# Mutating an antibody Fv against a RelE/ParE family toxin

The target was a bacterial type II toxin-antitoxin system RelE/ParE family toxin.

Target sequence: MKKKAIYYEDRRNRRPVEKFINGFELKIKAKVLARIEFLEGRWQELRRPYVDALQEGLYELRVIFSGNQIRVIYAYMFSDYIVLLHGIIKKTREVPQEDMLKAKNRMNDFQMRFREGRIKLPKIE

Starting Fv, with heavy chain (HC) and light chain (LC) each numbered sequentially: VH: EVQLVESGGGLVQPGGSLRLSCAASGYTFTSYLMNWVRQAPGKGLEWVGWINTDNGDTTYAADFKRRFTFSLDTSKSTAYLQMNSLRAEDTAVYYCAKNGGTSRYWGGDFDVWGQGTLVTVSS VL: DIQLTQSPSSLSASVGDRVTITCSASQDVDVDFNWYQQKPGKAPKVLIYFASFLQSGVPSRFSGSGSGTDFTLTISSLQPEDFATYYCQQYYSFRWTFGQGTKVEIK

Predicted starting complex, target first:
């Protein structure tokens, strides 16, 4: 069963993960987008080294290019959605606490706004 | 049913030229990279290069960049491999192979292959 | 370019044997890695993609493992139809390469 990946949007409709991904060269952007597409189709089967569970319902999608450790932090939300919360180029073994807090705050913000009826989710076909 | 059919192989003298065709059917041609892979008799697989069927961008393995050129006719869902200055070591079966991802996806597996077309370079 | 080295170059095994083929990359290729099977006179077909995922229609006796530089293809119980040559392939760089191949012969 597929899930649909969507970008977290802040209250000003900015999409930080979309901006993060769009900042890569075209070839690398394509690689990251392909891994997101793979996650949408195979989320039940993915484990290390493709993804890793973080804490409190957060997960990381892992992509390596030219020695750079790209991470997209995401969560399973709203039943059939994968919400892309935060992107980083990881320089340490673990995701820094600052980045974890940012992802967690975004997850909570999006969840709250969804419960308030303020989030329009794209239709899944 | 997704299909790739190569044609245009044959016997050619050293220094000659040959154009191979790869006719695609059963899918949206411009959504996937097209690759050329060759295999000399009794030898392993050798990647020749790919062409982005959406925008025409190409990448060639270093050994082929000067002598081999990819092109497309999207109205016919067909990719071409123009081979010039052929040498005996270019004798091989030439395959086209579709990538499994979209045209935005510049990697992945070769999920559909043609049957191959034999090129023989001999005096 | 990234060099892929398969081991062994060939092997003979009996039906029912566990067969292991390894492939080493000259640099880290993450999980951008596939395995192909090729039977004589036929085009290759993908068995394993993204290092460990089985292509649809491939028997479950085939499995792949590894990441980074060292990858393994395993056939848990060799069958007569598994007589073939096996190739590893990386697509981490945008200049893709194949390993030299491993020929599997049935005793």
């Amino acid at each position: 069963m597929k899930k649909k990946a969507i970008y977290y949007e802040d209250r000003r409709n900015r999409r930080p993960v979309e901006k993060f991904i769009n900042g890569f060269e075209l070839k690398i952007k394509a690689k990251v987008l392909a891994r997101i597409e793979f996650l949408e189709g195979r989320w039940q089967e993915l484990r290390r080294p493709y993804v890793d569970a973080l804490q409190e319902g957060l997960y990381e999608l892992r992509v390596i290019f030219s020695g750079n450790q790209i991470r997209v932090i995401y969560a399973y939300m709203f039943s059939d959605y994968i919400v892309l919360l935060h992107g980083i180029i990881k320089k340490t073994r673990e995701v820094p606490q600052e980045d974890m807090l940012k992802a967690k705050n975004r997850m909570n913000d999006f969840q709250m706004r969804f419960r308030e009826g303020r989030i329009k989710l794209p239709k899944i076909e | 049913e997704v299909q790739l059919v190569e044609s245009g192989g044959g016997l050619v003298q050293p220094g000659g030229s040959l154009r191979l065709s790869c006719a695609a059917s059963g899918y949206t041609f411009t959504s996937y990279l097209m690759n050329w892979v060759r295999q000399a008799p009794g030898k392993g697989l050798e990647w020749v290069g790919w062409i982005n069927t959406d925008n025409g961008d190409t990448t060639y393995a270093a050994d082929f960049k000067r002598r081999f050129t990819f092109s497309l006719d999207t109205s016919k869902s067909t990719a071409y491999l123009q081979m010039n200055s052929l040498r005996a070591e270019d004798t091989a079966v030439y395959y086209c192979a579709k990538n499994g991802g979209t045209s935005r996806y510049w990697g992945g597996d070769f999920d559909v292959w043609g049957q191959g077309t034999l090129v023989t370079v001999s005096s | 370019d990234i060099q892929l080295t398969q081991s062994p170059s060939s092997l003979s095994a009996s039906v029912g044997d566990r067969v292991t083929i390894t492939c080493s990359a000259s640099q880290d290729v993450d999980v951008d890695f596939n395995w192909y099977q090729q039977k004589p006179g036929k085009a290759p077909k993908v068995l394993i993609y993204f290092a460990s995922f089985l292509q649809s229609g491939v028997p479950s006796r085939f499995s792949g493992s590894g990441s980074g530089t060292d990858f393994t293809l395993t056939i848990s119980s060799l069958q007569p139809e598994d007589f073939a040559t096996y190739y590893c392939q990386q697509y981490y760089s945008f200049r893709w390469t194949f390993g030299q191949g491993t020929k599997v012969e049935i005793k």

All structures and outcomes came from computation, and none was measured in an experiment.

## Design 1: LC D30F

LC D30, in CDR-L1, formed a salt bridge with target R35, lay against target I64 and hydrogen-bonded to its backbone. In the D30F variant, predicted recognition of the target was poorer than in the parent, the best design so far. The ring rested on target P49, R62 and I64, and LC Y91 gained a backbone hydrogen bond to target K31. These additions apparently could not repay the loss of the carboxylate's polar bonds.

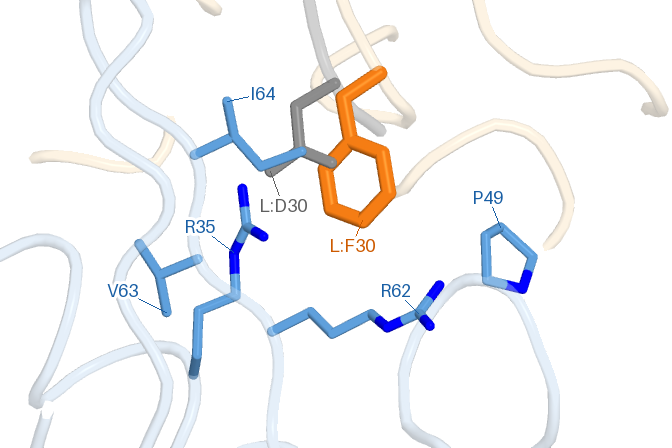
LC D30F near target R35, P49, R62 and I64, with the old side chain gray, the new one orange and target residues blue. Here and below, any dashes link polar atoms that lie close in one sampled model; the description keeps to bonds found in a majority of the models.

## Design 2: LC D30L

Leucine replaced the same aspartate, the partner of target R35 and I64. Under D30L, predicted affinity went down sharply, and the complex could not be modelled reliably. With phenylalanine also losing ground, the position probably needed charge and hydrogen bonding more than hydrophobic surface.

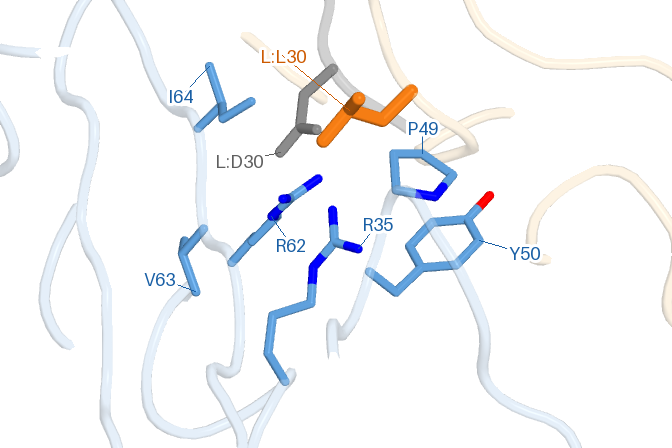
LC D30L near target R35, P49, R62 and I64.

## Design 3: LC F53L

LC F53, in CDR-L2, nestled among target F38, R42, L46 and Y50. When F53L was applied, computed binding fell steeply. No dependable binding geometry emerged. Leucine kept the hydrophobic character but presumably lacked the broad, flat face needed to cover this partly aromatic patch.

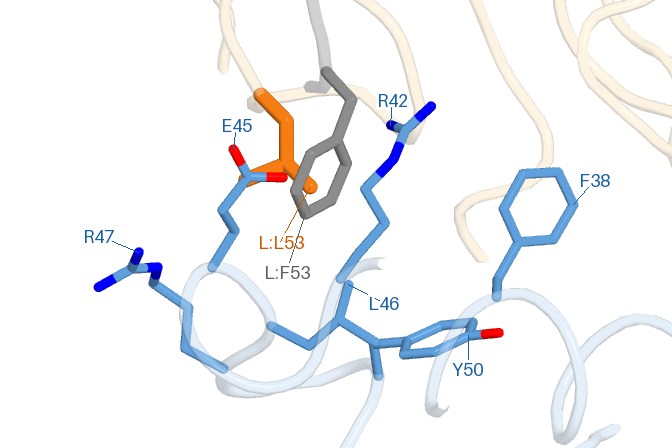
LC F53L among target F38, R42, L46 and Y50.

## Design 4: LC F53Y + LC Y92Q

LC F53 covered the patch around target F38. LC Y92, in CDR-L3, touched target I64 and F65 and made backbone-mediated hydrogen bonds with target K31 and S66. In this variant, predicted recognition was about equal to that of the parent, which was retained.

LC Y53 kept the old ring's contacts and added target E45, while LC Q92 traded its predecessor's contacts for a hydrogen bond to the target I64 backbone. Both mutations seemed tolerated, although opposing effects could have cancelled.

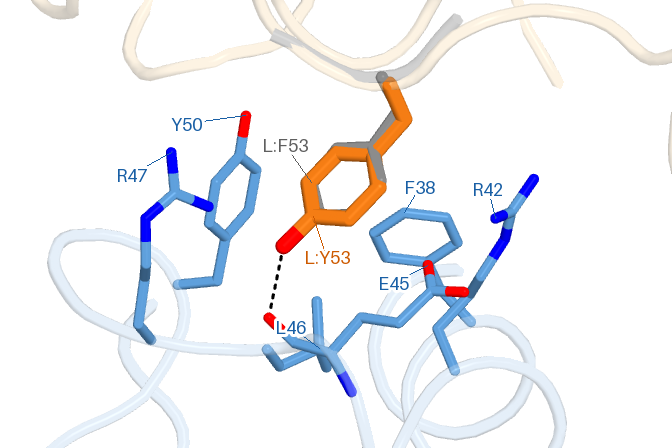
LC F53Y among target F38, R42, E45, L46 and Y50.

## Design 5: HC S31D + LC D32E

HC S31, in CDR-H1, had no consistent target contact, whereas LC D32, in CDR-L1, formed salt bridges with target K31 and R35. Under these mutations, predicted affinity went up, and this design became the parent.

LC E32 preserved the salt bridges and also leaned against target K31, while HC D31 remained without a stable partner. Glutamate's extra methylene may have improved the fit to this basic helix, but neither mutation was tested alone.

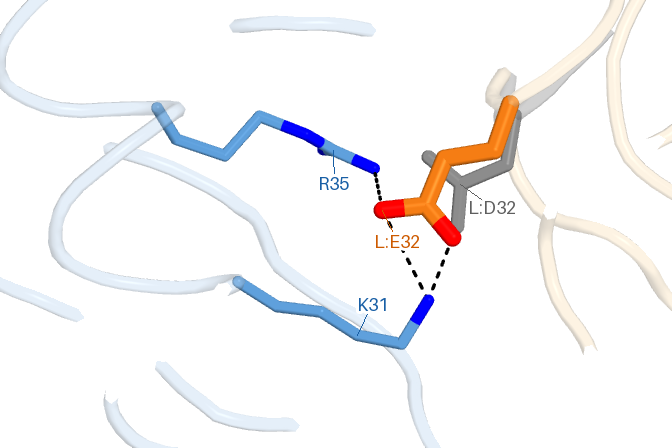
LC D32E beside target K31 and R35.

## Design 6: HC T102H + LC A51W

HC T102, in CDR-H3, only grazed target E37, and LC A51, in CDR-L2, just reached target Y50. When both mutations were applied, computed binding dropped greatly.

HC H102 found no lasting contact. LC W51 lay against target P49 and Y50, and LC F50 gained packing with that tyrosine. The added contacts did not explain the loss, though tryptophan may have crowded a site suited to a small residue.

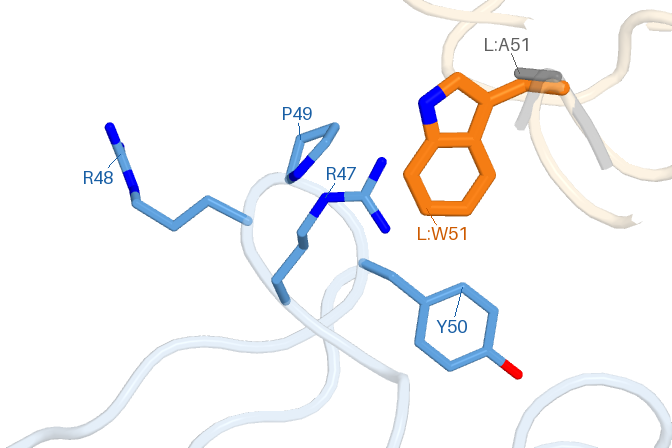
LC A51W beside target R47, R48, P49 and Y50.

## Design 7: HC S103G + LC V31M

HC S103, in CDR-H3, hydrogen-bonded to target E37, and LC V31, in CDR-L1, rested on target Y50. In this variant, predicted recognition was far poorer than in the parent, and the binder's placement was uncertain. Glycine removed a hydroxyl and may have loosened its loop, while methionine demanded more room than valine. Either could have been responsible.

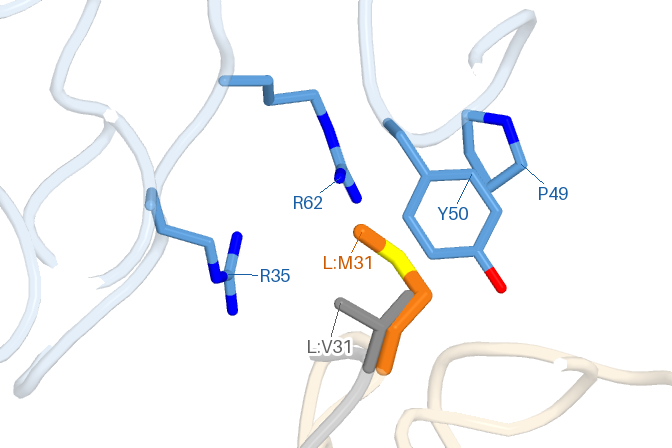
LC V31M near target R35, P49, Y50 and R62.

## Design 8: LC V31Y

Here LC V31, the neighbor of target Y50, was mutated alone. Under V31Y, modelled affinity went down sharply.

The tyrosine touched target P49 and Y50, LC F50 gained packing with target Y50, and the LC Y91 backbone bonded to target K31. However, LC D30 lost its hold on target I64, and LC S67 left target P49. The large ring seemed to make its contacts at its neighbors' expense.

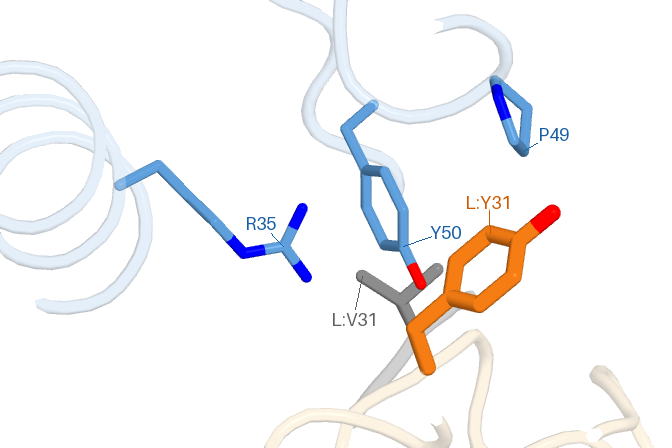
LC V31Y near target R35, P49 and Y50.

## Design 9: LC S52D + LC F94V

LC S52, in CDR-L2, hydrogen-bonded to target Y50, while LC F94, in CDR-L3, lay across target K27, K31 and F65. With both mutations applied, expected binding fell steeply, and modelling gave no trustworthy complex. Partly burying a charge beside target Y50 could have been costly, as could shrinking the ring to valine, but the effects were not separable.

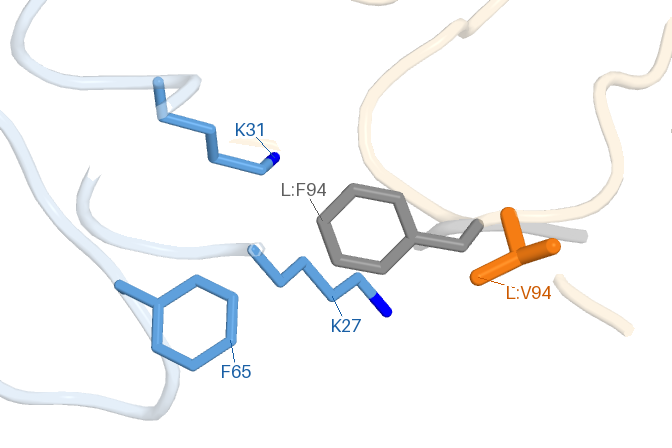
LC F94V beside target K27, K31 and F65.

## Design 10: HC S103T + LC F53L

HC S103 bonded to target E37, and LC F53 in this parent contacted target F38, E45, L46 and Y50. In the double variant, predicted recognition was much poorer than in the parent. No reliable arrangement was found. Since F53L alone had behaved similarly, losing the ring was the likely cause, leaving threonine's effect unknown.

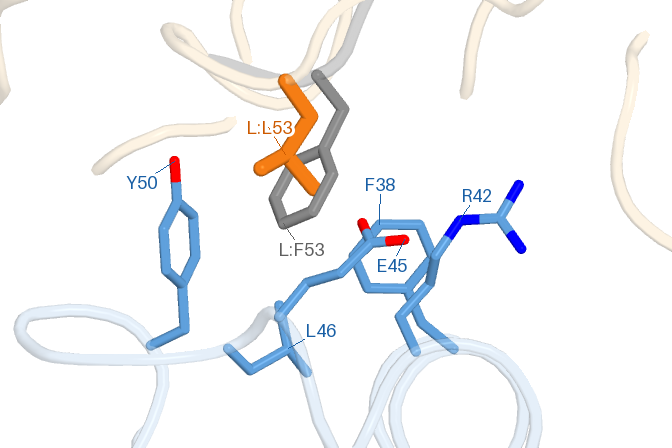
LC F53L among target F38, E45, L46 and Y50.

## Design 11: LC E32Y

LC E32 leaned on target K31 and paired its charge with target K31 and R35. Under E32Y, computed affinity dropped greatly, and the new contacts could not be assigned with confidence. A bulky, neutral ring probably could not replace an acid between these positive side chains.

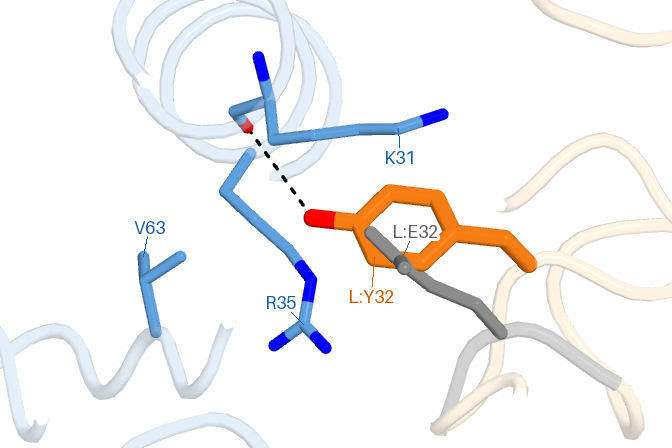
LC E32Y near target K31, R35 and V63.

## Design 12: HC T102K

HC T102 sat at the fringe of the interface, brushing target E37. When T102K was applied, predicted binding went up, and the mutation was carried forward.

HC K102 made no persistent target contact, so direct interactions did not explain the gain. Longer-range attraction to target E37 was one possibility, which the mostly neutral histidine of design 6 would scarcely have offered.

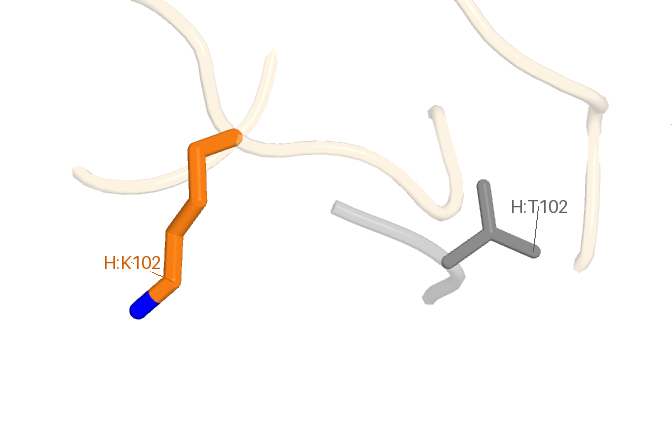
HC T102K, with the old binder laid onto the new pose and no target residue close enough to draw.

## Design 13: LC Y92N

LC Y92 touched target F65 and made backbone-mediated hydrogen bonds with target K31 and S66. In the Y92N variant, predicted recognition roughly matched that of the parent, which was kept.

LC N92 retained the backbone bond to target K31 and bonded to the target I64 backbone. Target K31 also gained a bond from the LC Y91 backbone but lost contact with LC F94. As with glutamine, the result suggested that this ring was dispensable.

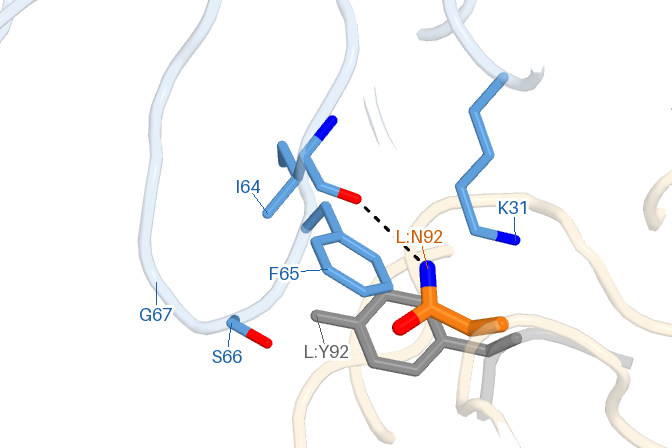
LC Y92N near target K31, I64, F65 and S66.

## Design 14: LC E32Q + LC F94P

In this parent, LC E32 met target K31 through packing and a salt bridge, and LC F94 touched target K27, K31 and F65. Under these mutations, modelled affinity went down sharply, with no well-defined complex. Glutamine kept glutamate's size but removed its charge, while proline removed the aromatic surface and constrained the backbone. Either change might have accounted for the loss.

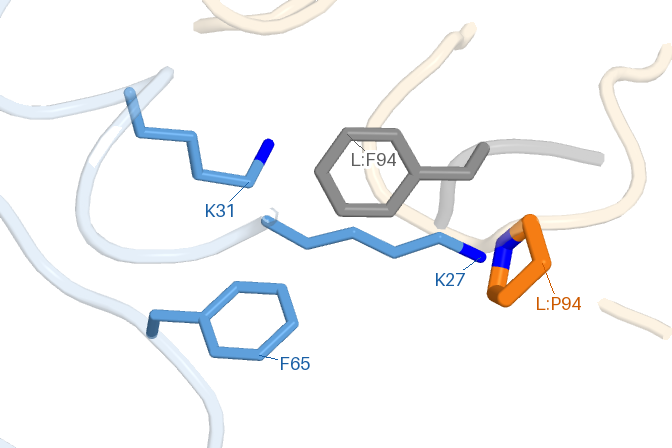
LC F94P laid onto the earlier design's pose, beside target K27, K31 and F65.

## Design 15: LC V31I

This mutation lengthened LC V31, which rested on target Y50, by a single carbon. When V31I was applied, computed binding fell steeply.

Isoleucine kept target Y50 and reached target R35 and P49, so no missing contact explained the result. Together with the methionine and tyrosine designs, it suggested a tight size limit between the acidic LC residues 30 and 32.

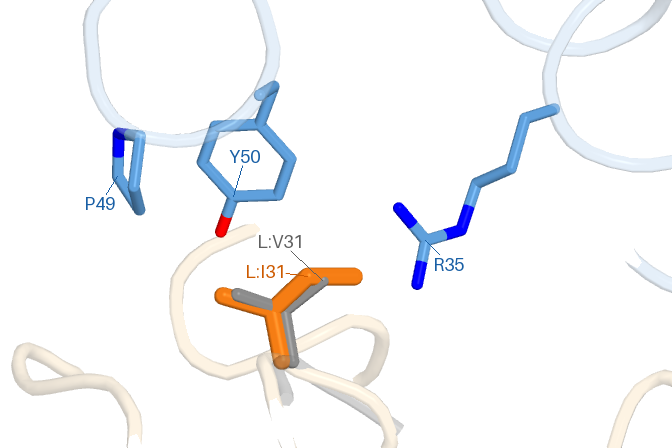
LC V31I near target R35, P49 and Y50.

## Design 16: HC W106L + LC Y92D

HC W106, in CDR-H3, lay against target L26 and K27, while LC Y92 engaged target K31, F65 and S66. In this variant, predicted recognition was improved over the parent, and both mutations were carried forward.

HC L106 touched target L26 and A30, and its backbone hydrogen-bonded to target K27. LC D92 stayed against target F65 and formed a salt bridge with target K31. LC D30 also gained packing and a salt bridge with that lysine, although LC F94 lost target K31 and F65. Surrounding the lysine with carboxylates plausibly helped, but leucine's contribution was not isolated.

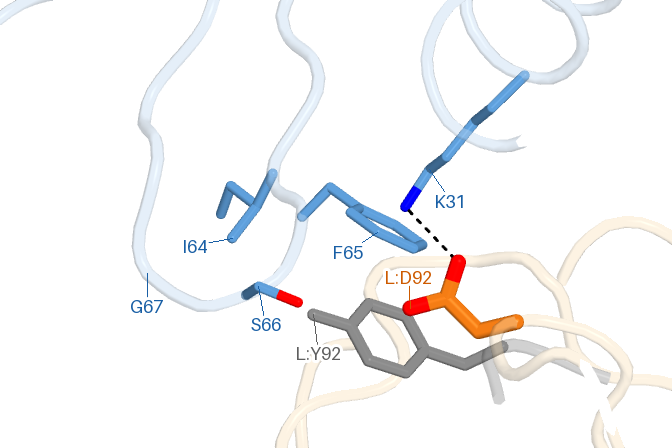
LC Y92D near target K31, I64, F65 and S66.

## Design 17: HC L106D + LC V31M

HC L106 contacted target L26, K27 and A30, and LC V31 still rested on target Y50. Under this pair, predicted affinity went down.

HC D106 formed a salt bridge with target K27 and touched target A30 and K31, while LC M31 reached target P49 and Y50. Target E37 exchanged its hydrogen bond with HC Y105 for bonds to HC S103 and the HC R104 backbone. Enlarging LC V31 was again a suspect, though losing hydrophobic contact with target L26 may also have mattered.

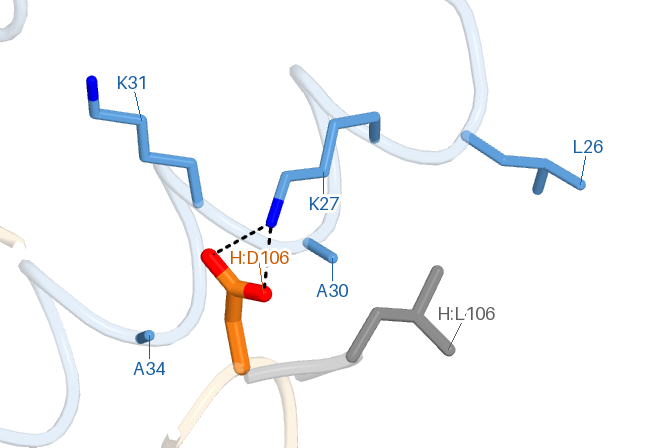
HC L106D beside target L26, K27, A30 and K31.

## The final design and the target's preferences

Design 16 was the best overall, with predicted binding far better than that of the start. It carried HC S31D + HC T102K + HC W106L + LC D32E + LC Y92D.

Final sequence: VH: EVQLVESGGGLVQPGGSLRLSCAASGYTFTDYLMNWVRQAPGKGLEWVGWINTDNGDTTYAADFKRRFTFSLDTSKSTAYLQMNSLRAEDTAVYYCAKNGGKSRYLGGDFDVWGQGTLVTVSS VL: DIQLTQSPSSLSASVGDRVTITCSASQDVDVEFNWYQQKPGKAPKVLIYFASFLQSGVPSRFSGSGSGTDFTLTISSLQPEDFATYYCQQYDSFRWTFGQGTKVEIK

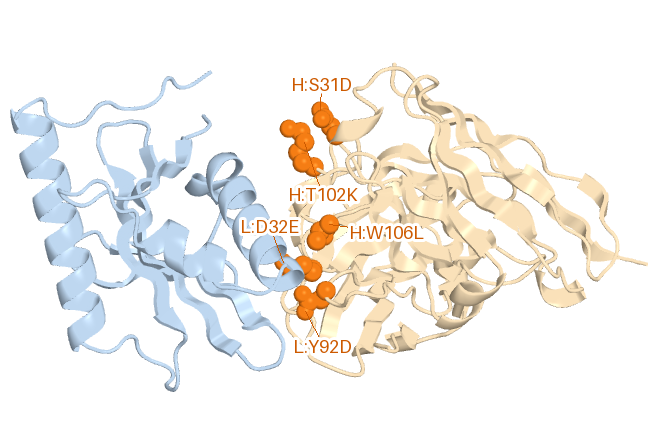
The final complex, with the target pale blue, the binder pale orange and side chains that differ from the start as orange spheres.

The predictions favored an acidic cluster of LC D30, E32 and D92 facing target K31 and R35, although LC position 92 also accepted neutral amides. They favored an aromatic ring at LC position 53 against target F38, R42, L46 and Y50. LC Y49, F50 and S52 supported that patch, with a compact valine at LC position 31 alongside.

Elsewhere, HC Y105 covered target L33, A34 and E37, HC L106 supplied hydrophobic contact with target L26 and A30, and LC F94 lay against target K27. Lysine was preferred at HC position 102 despite lacking a steady partner.

The predictions disfavored hydrophobic or aromatic replacements for LC D30 and E32, leucine at LC position 53, and every larger residue tried at LC position 31. LC A51W, LC S52D and replacements of LC F94 also warranted caution, though they were tested only in pairs. Matching charge and size was a better guide to predicted binding than adding contacts.